# Nanobody design against a SunI-like PH domain protein

The site posed a mixed chemical problem: a binder had to cover hydrophobic side chains, satisfy exposed backbone groups and accommodate nearby acids and bases, all across a patch of helix, strand and loop. The target was the sublancin immunity protein SunI-like PH domain-containing protein from Halalkalibacterium halodurans, and the binder was a 120-residue nanobody. All structures and binding outcomes here were computed, and none was measured.

Target sequence: MIQPNIQLLHDHIVIHWCMATIRIPVADIIEIVDLHNPTSHEKPVIRIGDPNGTKAYSCIRTKKADYLIYSNDQTWRTEVLSC

Starting nanobody: QVQLQESGGGLVQPGGSLRLSCTASESISSLSIIGWYRQISGKERELVARINIVVNYIDYSDSVKGRFTITRDNTKNTVYLQMNSLKRGDTAVYYCNAFRYRGGKYSDIWGQGTQVTVSS

Predicted starting complex, target first:
């Protein structure tokens, strides 16, 4: 099972999964949570990783899209929020 | 609903300084993004400076880097824009803007604007 690779840059979060690269500008981040409650229908939800065999996910909510990141390692989250 | 009140605009000579204030009706720690935009006469509103509260990231437009500084004072629910080395091209209406996500709802909040005029 290929897990997403999550790289924290100064101005972006970069996520590699399979052949895809997703770049999330940190300036656009509204919320980072471990529970996705989609009470709005105006934004796409982008799912990264395979929920099968994955213990946890995180949601990065931005102005343009919500990103659900399925990964057994969620420790990147505390580093992003610890600034 | 969060309300934003700008102050500090005025007339200043080229090379001078001004400090703008934006006071929020609620804690700025509850916002996701707060900052300043400006509208130069005849042009579209453009980003000047913003603070992403969630990740503590500050973003400046290239035209103001090194001259303008955005700061916040959480105890006063206020964000400041210190504008140094002002140029005639900085003449604009400056707007405070905040973005909040709460309870599944987005709020994009704008102040009424404050005029900054750089002229000799």
């Amino acid at each position: 099972m290929i897990q997403p690779n999550i790289q924290l840059l100064h101005d972006h979060i970069v996520i590699h999964w399979c052949m895809a690269t997703i770049r999330i500008p940190v300036a656009d981040i509204i919320e980072i949570v471990d529970l996705h409650n989609p009470t709005s229908h105006e934004k796409p939800v982008i799912r990264i990783g395979d929920p099968n065999g994955t213990k946890a996910y995180s949601c990065i909510r931005t102005k343009k899209a919500d990103y659900l990141i399925y990964s057994n390692d969620q420790t990147w989250r505390t580093e992003v929020l610890s600034c | 609903q969060v309300q934003l009140q700008e102050s500090g605009g005025g007339l200043v000579q080229p090379g001078g300084s001004l400090r703008l204030s934006c006071t929020a009706s609620e804690s700025i720690s509850s916002l996701s993004i707060i900052g300043w935009y400006r509208q130069i006469s005849g042009k579209e509103r453009e980003l000047v400076a913003r603070i992403n509260i969630v990740v503590n990231y500050i973003d400046y437009s290239d035209s103001v880097k090194g001259r303008f500084t955005i700061t916040r004072d959480n105890t006063k629910n206020t964000v400041y824009l210190q504008m140094n080395s002002l140029k005639r091209g900085d003449t604009a209406v400056y707007y405070c803007n905040a973005f909040r996500y709460r309870g599944g709802k987005y709020s994009d909040i704008w102040g009424q604007g404050t005029q900054v005029t750089v002229s000799s």

Residues are numbered sequentially along each chain, without an antibody numbering scheme. Each trial was built on, and compared with, the best design so far, called the parent. Substitutions always refer to the nanobody.

## Trial 1: Y57N

As a result of Y57N, predicted affinity fell sharply. In the parent, Tyr57 of CDR2 lay against the target's His10, Asp11, Val26 and Ala27, bridging a loop and a helix. The variant could not be docked with confidence, probably because a small polar amide could not cover the same surface.

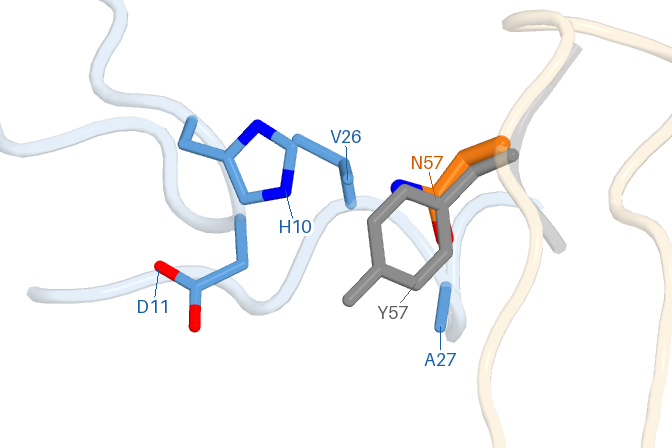
Close-up of Y57N near target His10, Asp11, Val26 and Ala27, with the old side chain gray, the new one orange and target residues blue. The close-ups each come from a single predicted structure, whose polar contacts are dashed; the text follows the consensus of the predictions, so the two can differ.

## Trial 2: Y57L

Next to the parent, the Y57L variant was predicted to bind far worse. Leucine kept position 57 hydrophobic, yet no reliable complex emerged. This suggested that the patch formed by target His10, Asp11, Val26 and Ala27 needed the reach or flat face of a ring.

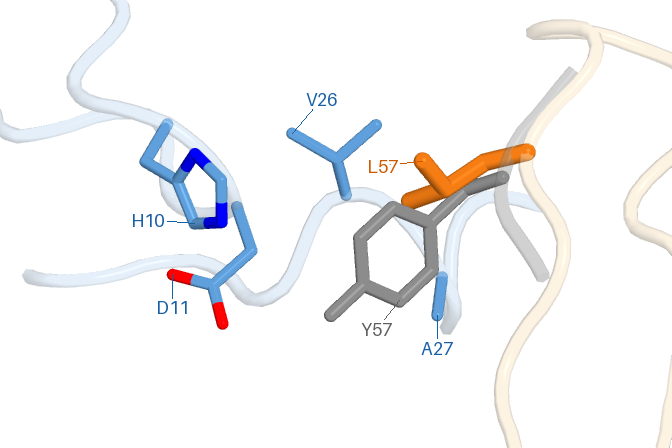
Y57L beside target His10, Asp11, Val26 and Ala27.

## Trial 3: Y57F

Y57F retained roughly the parent's predicted affinity. Phe57 rested on the same target residues as tyrosine had, so the ring appeared to matter and the hydroxyl to be dispensable. With no clear gain, the parent kept Tyr57.

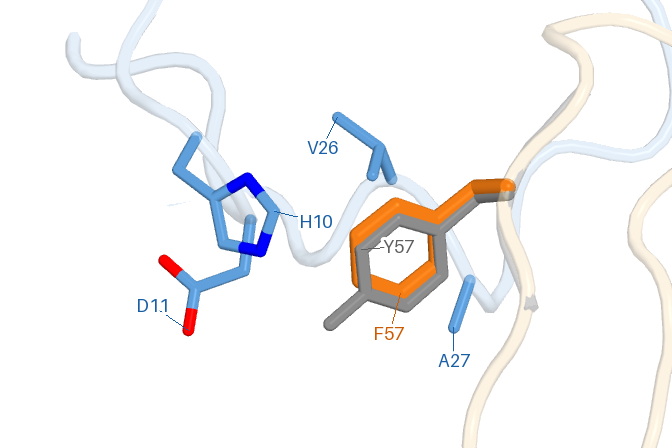
Y57F with target His10, Asp11, Val26 and Ala27.

## Trial 4: N56F/Y57K/G103S

The predicted change in binding for N56F/Y57K/G103S was a large decrease. The parent's Asn56 had touched target Cys83 and hydrogen-bonded to its backbone, while Gly103 in CDR3 had made no lasting contact. The variant's placement was uncertain. Losing the ring at 57 could have been enough, although the other substitutions may have contributed.

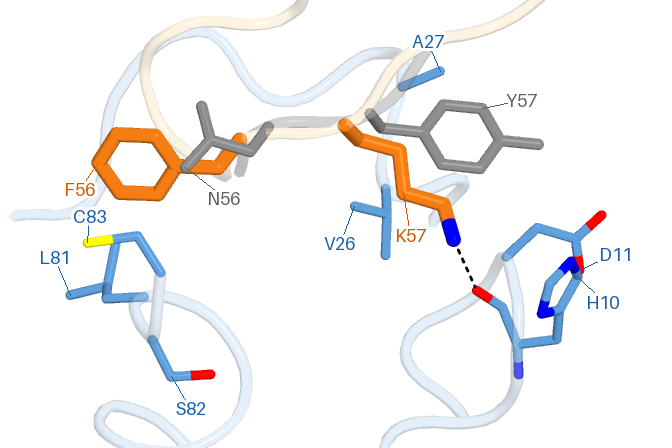
Y57K and N56F near target His10, Asp11, Val26, Ala27 and Cys83.

## Trial 5: S32G/I33M/G104L

For S32G/I33M/G104L, the modelled outcome against the parent was a heavy loss. Ser32 in CDR1 had packed against target Ile30 and hydrogen-bonded to its backbone, whereas the binder's Ile33 and Gly104 had only grazed the target. No dependable pose remained. Removing the serine side chain was one plausible cause, and crowding by the other new residues was another.

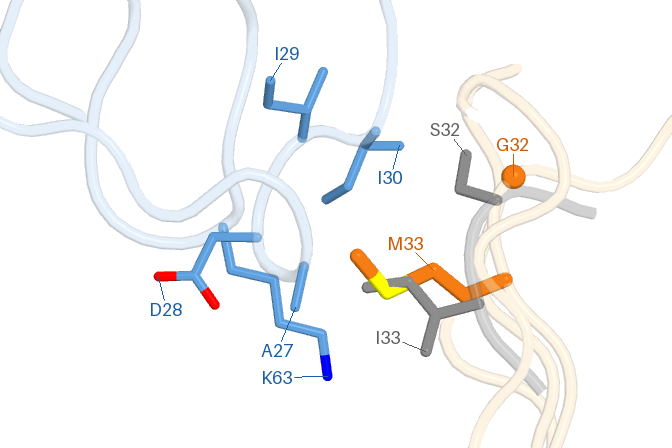
I33M and S32G near target Ala27, Asp28, Ile29, Ile30 and Lys63.

## Trial 6: V55F/Y57F/F99L

With V55F/Y57F/F99L, predicted affinity dropped steeply. Val55 in CDR2 had sat against target Val26 and Ile29, and Phe99 in CDR3 against target Ile30 and Lys63. The variant had no well-defined binding mode. Because Y57F had been tolerated alone, suspicion fell on the added bulk at 55, the change at 99, or the combination.

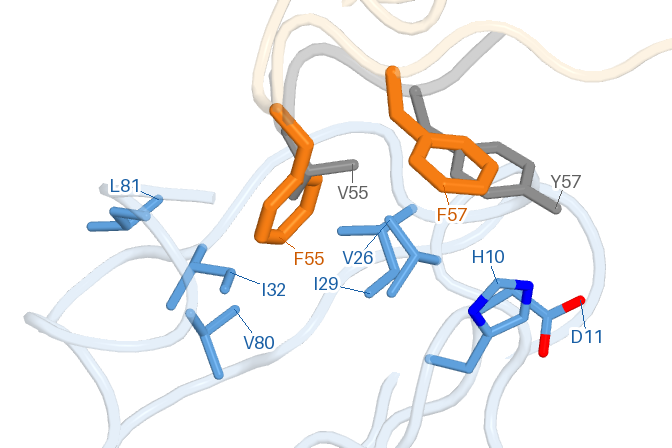
V55F and Y57F near target His10, Asp11, Val26, Ile29 and Val80.

## Trial 7: S32R/I33S/Y106T

Compared with the parent, S32R/I33S/Y106T was expected to bind much more weakly. Tyr106 in CDR3 had covered target Ile30, Lys43 and Arg61 and hydrogen-bonded to Lys43. Threonine was probably too short to do the same, and arginine at 32 put a long, charged chain where serine had met the target backbone. Without a trustworthy pose, these effects could not be separated.

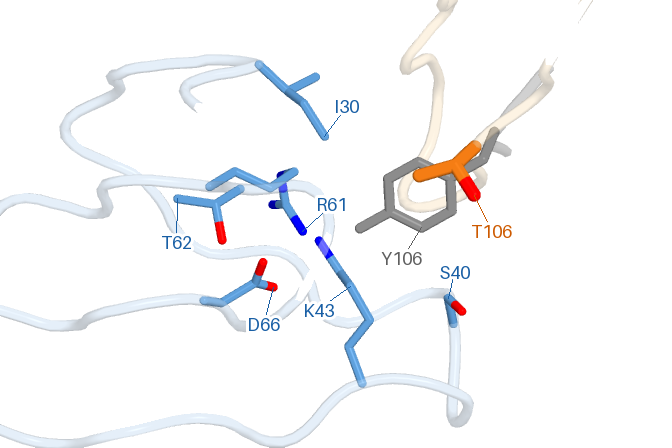
Y106T, overlaid on the parent's pose, near target Ile30, Lys43, Arg61 and Asp66.

## Trial 8: V55L

V55L left predicted affinity greatly diminished. Leucine was only one carbon larger than valine, but the complex could no longer be modelled reliably. The hydrophobic spot at target Val26 and Ile29 seemed sensitive to shape, suiting a compact side chain branched close to the backbone.

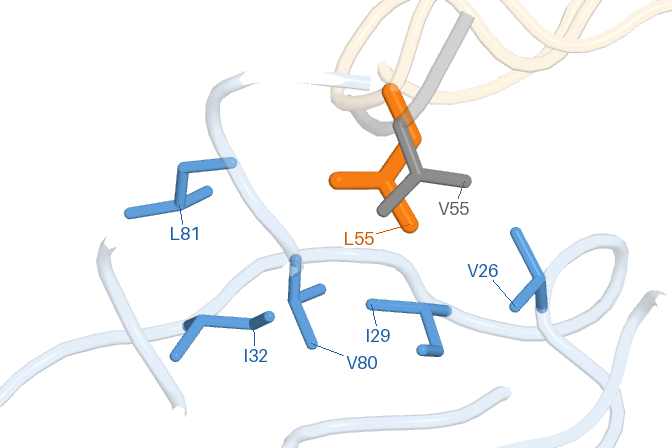
V55L beside target Val26, Ile29, Val80 and Leu81.

## Trial 9: R50T/F99N/Y101W

The computed change in binding for R50T/F99N/Y101W was an increase. Arg50 in CDR2 had placed a positive charge near target Lys63, and Thr50, which made no stable contact, presumably relieved the repulsion. Asn99 kept phenylalanine's contact with target Ile30 but not with Lys63. In CDR3, Trp101 lost tyrosine's contact with Ile30, stayed against target Glu31 and Arg61, and added a hydrogen bond to Glu31.

Elsewhere, the binder's Ile33 settled against target Asp28 and Lys63, and framework Tyr37 gained a hydrogen bond to Lys63, while Tyr106 lost its bond to target Lys43. No single substitution could be credited. All three were carried forward in the new parent.

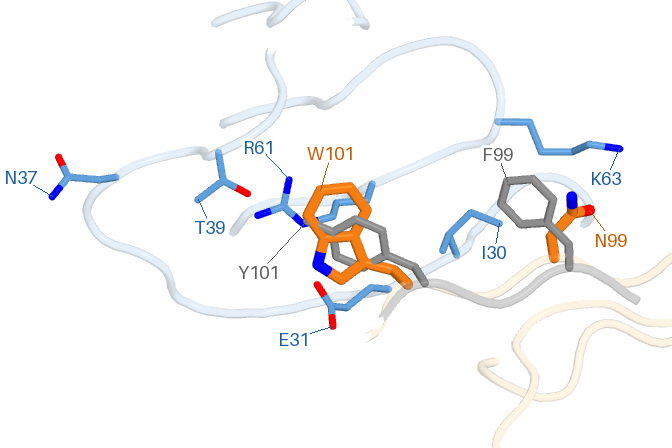
Y101W and F99N near target Ile30, Glu31, Arg61 and Lys63.

## Trial 10: N52Q

The predicted outcome for N52Q, relative to the parent, was a severe loss. Asn52 in CDR2 had hydrogen-bonded to the backbone of target Val26, Ala27 and Ile29 and packed against Ala27. Glutamine offered the same amide but gave no convincing complex. Its extra methylene probably pushed the amide out of register with backbone groups that had little freedom to follow.

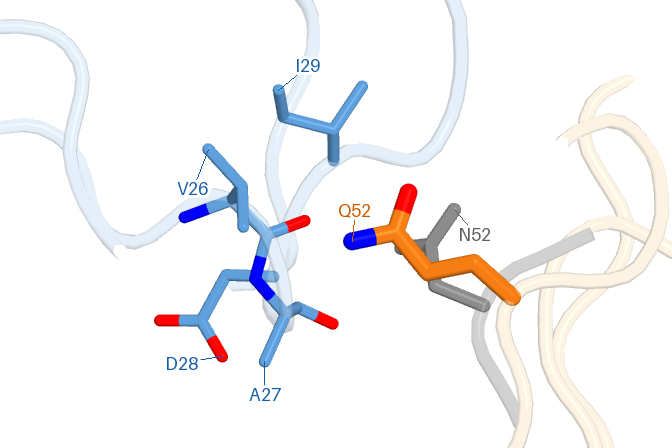
N52Q, overlaid on the parent's pose, with target Val26, Ala27, Asp28 and Ile29.

## Trial 11: W101Y

As a result of W101Y, predicted affinity increased. The restored tyrosine gave up tryptophan's hydrogen bond and packing with target Glu31 and lay against target Ser40 and Arg61. The binder's Asn99 now reached target Lys63, and Tyr106 gained packing against target Glu42 and Arg61. The smaller ring may have let CDR3 seat better as a whole, which implied that the earlier gain had come despite the tryptophan. This variant became the parent, retaining R50T/F99N.

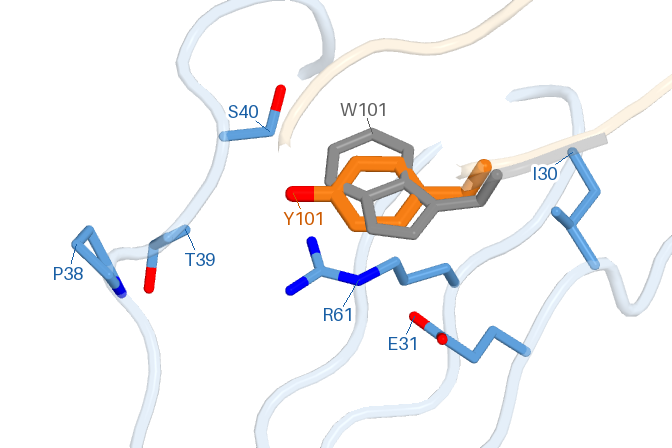
W101Y among target Ile30, Glu31, Ser40 and Arg61.

## Trial 12: I33P

Next to the parent, the I33P variant was predicted to bind worse. Ile33 had rested on target Asp28 and Lys63, whereas proline touched target Ile30 and Lys63. The neighbouring Ser32 lost both its packing and its hydrogen bond with Ile30, and the binder's Asn52 stopped packing against target Ala27. Proline's constrained backbone may have distorted CDR1.

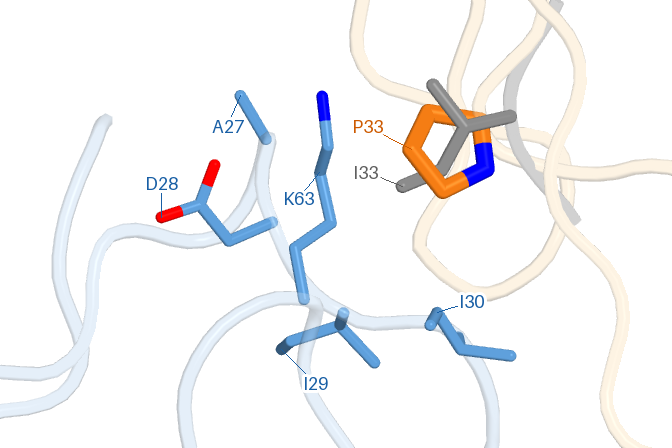
I33P near target Ala27, Asp28, Ile30 and Lys63.

## Trial 13: Y106K

Y106K greatly reduced predicted affinity. In this parent, Tyr106 spread across target Ile30, Ser40, Glu42, Lys43 and Arg61, hydrogen-bonded to Asp66, and bonded to Glu42 through a backbone group. Lys106 held no steady contact, and the binder's Asn99 also came away from target Ile30 and Lys63. Despite the nearby acids, a flexible cation seemed a poor replacement for a broad ring with a polar tip.

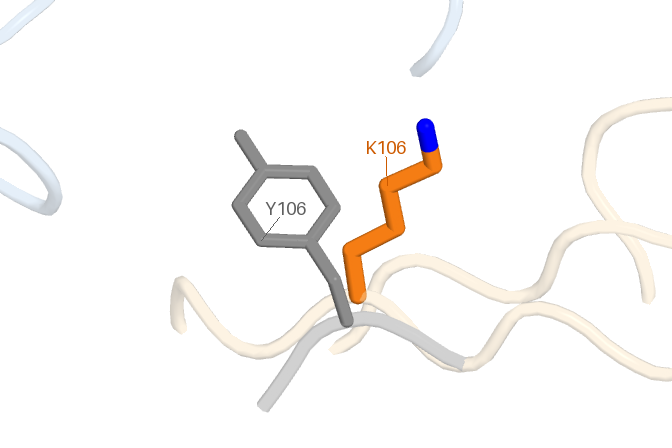
Y106K with the parent overlaid on the variant's pose, and no target residue within the view.

## Trial 14: N52Q

The predicted change for N52Q, now tested on the parent with Tyr101, was a large decrease. Asn52 had still been bonded to the backbone of target Val26, Ala27 and Ile29, and glutamine again left the pose unresolved. The repeat supported a strict length requirement at this position.

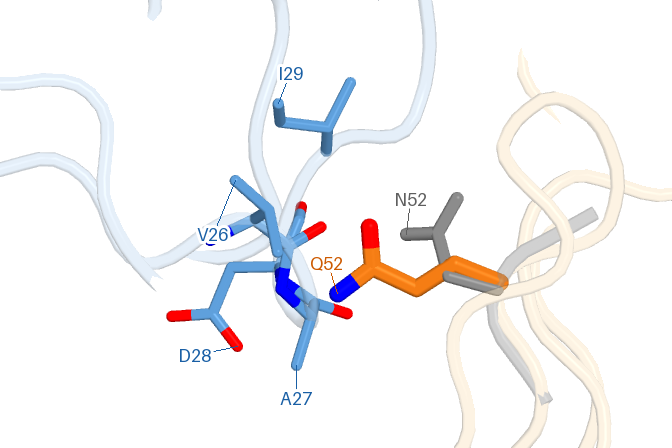
N52Q, superimposed on the parent's pose, beside target Val26, Ala27, Asp28 and Ile29.

## Trial 15: Y57I/G104K/Y106F

For Y57I/G104K/Y106F, the computed outcome was a major loss against the parent. Of the former tyrosine contacts, Ile57 kept only target Val26, and Phe106 kept only target Ile30, with no hydrogen bonds. Lys104 merely brushed target Asn37. The binder's Val54 and Val55 left target Ile29, and Asn52 lost its packing on Ala27. Tyr101 gained contact with target Ile30 and a hydrogen bond to Lys43, evidently too little to compensate. The hydroxyl at 106 may have mattered, but the simultaneous loss of the ring at 57 left that unproven.

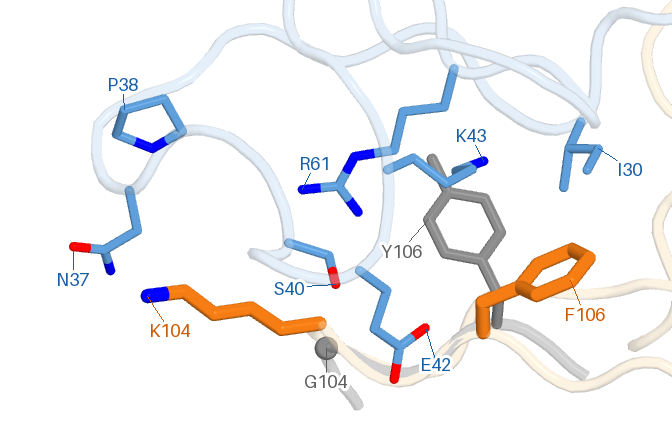
Y106F and G104K near target Ile30, Asn37, Ser40, Glu42, Lys43 and Arg61.

## Trial 16: N56R/D59P/Y106R

With N56R/D59P/Y106R, predicted affinity decreased markedly. Arg106 formed salt bridges with target Glu42 and Asp66 and a hydrogen bond to the Thr62 backbone, but lost tyrosine's packing on Ser40, Lys43 and Arg61. In CDR2, Arg56 packed against target Cys83, which Asn56 had by now only skimmed, while Pro59 loosened Asp59's contact with target Ala27.

The binder's Ile33 and Tyr101 gained contacts, whereas Asn52, Val54 and Asn99 each lost packing. These mixed changes did not clearly explain so large a drop, and the new salt bridges did not prevent it.

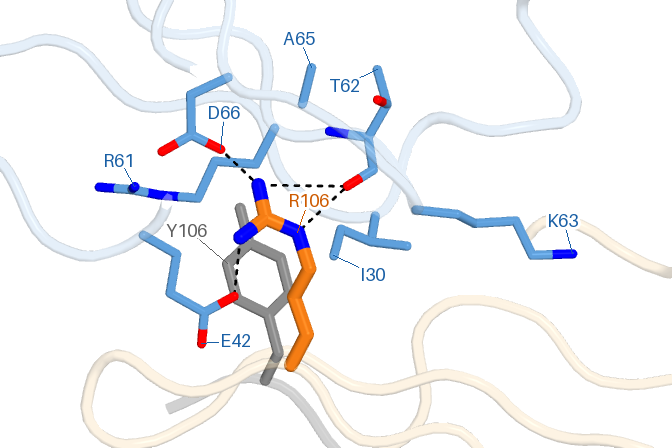
Y106R near target Ile30, Glu42, Arg61, Thr62 and Asp66.

## Trial 17: I33W/V55N/Y101R

Compared with the parent, I33W/V55N/Y101R was predicted to bind far less well, and no credible pose was found. Tryptophan added bulk beside target Asp28 and Lys63. Asparagine put a polar group where Val55 had met target Val26, Ile29 and Val80, and arginine put a positive charge where Tyr101 had lain on target Arg61. Any of these could have been responsible.

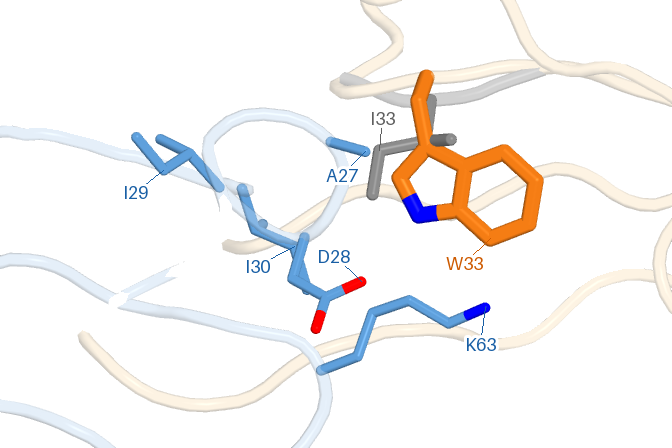
I33W, overlaid on the parent's pose, near target Ala27, Asp28, Ile30 and Lys63.

## Trial 18: I33Y/Y57F/N99L

I33Y/Y57F/N99L left modelled affinity far below the parent's, with no settled binding mode. The binder's Ile33 and Asn99 had both touched target Lys63, so a larger residue at 33 or a nonpolar one at 99 could have disturbed that region. Y57F, roughly neutral alone in the starting design, was the least likely cause.

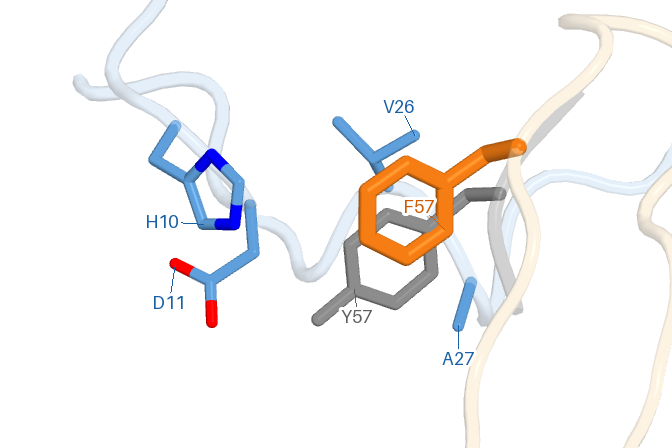
Y57F shown against target His10, Asp11, Val26 and Ala27.

## Trial 19: I33F

The predicted change in binding for I33F was a steep decrease. Ile33 had fitted against target Asp28 and Lys63, and with phenylalanine the docking became unreliable. This single substitution suggested that the space could not take an aromatic ring, consistent with the variants containing tryptophan or tyrosine there.

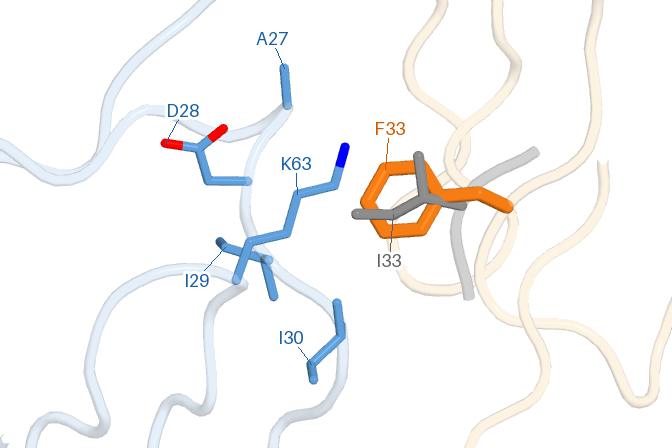
I33F beside target Ala27, Asp28, Ile29, Ile30 and Lys63.

## The resulting design

The best design came from trial 11 and differed from the start only by R50T/F99N, two substitutions that were never tested separately. It was predicted to bind far better than the starting nanobody, with a confidently modelled interface.

Final nanobody: QVQLQESGGGLVQPGGSLRLSCTASESISSLSIIGWYRQISGKERELVATINIVVNYIDYSDSVKGRFTITRDNTKNTVYLQMNSLKRGDTAVYYCNANRYRGGKYSDIWGQGTQVTVSS

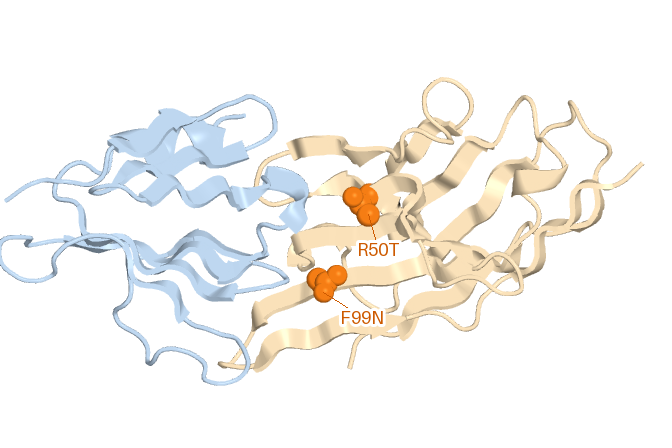
The whole final complex, with the target pale blue, the binder pale orange and side chains that differ from the start as orange spheres.

## What the predictions favored

In CDR2, the predictions favored a close fit around target residues 26 to 30. This meant asparagine at 52 to bond to the target backbone, compact valine at 55 against Val26, Ile29 and Val80, and tyrosine or phenylalanine at 57 over His10, Asp11, Val26 and Ala27. The binder's Val54 and Asp59 added packing but were never varied alone.

In CDR1, Ser32 bonded to the backbone of target Ile30, and isoleucine at 33 suited Asp28 and Lys63. In CDR3, tyrosine was preferred to tryptophan at 101, against target Ser40 and Arg61. Tyr106 joined broad packing with hydrogen bonds to target Glu42 and Asp66. Around target Lys63, the models favored the neutral, polar pair Thr50 and Asn99, with framework Tyr37 supplying a hydrogen bond.

The predictions argued against lengthening 52 or 55, placing proline or an aromatic residue at 33, and removing the ring at 57 or 106. A positive charge at 50, next to target Lys63, also appeared best avoided.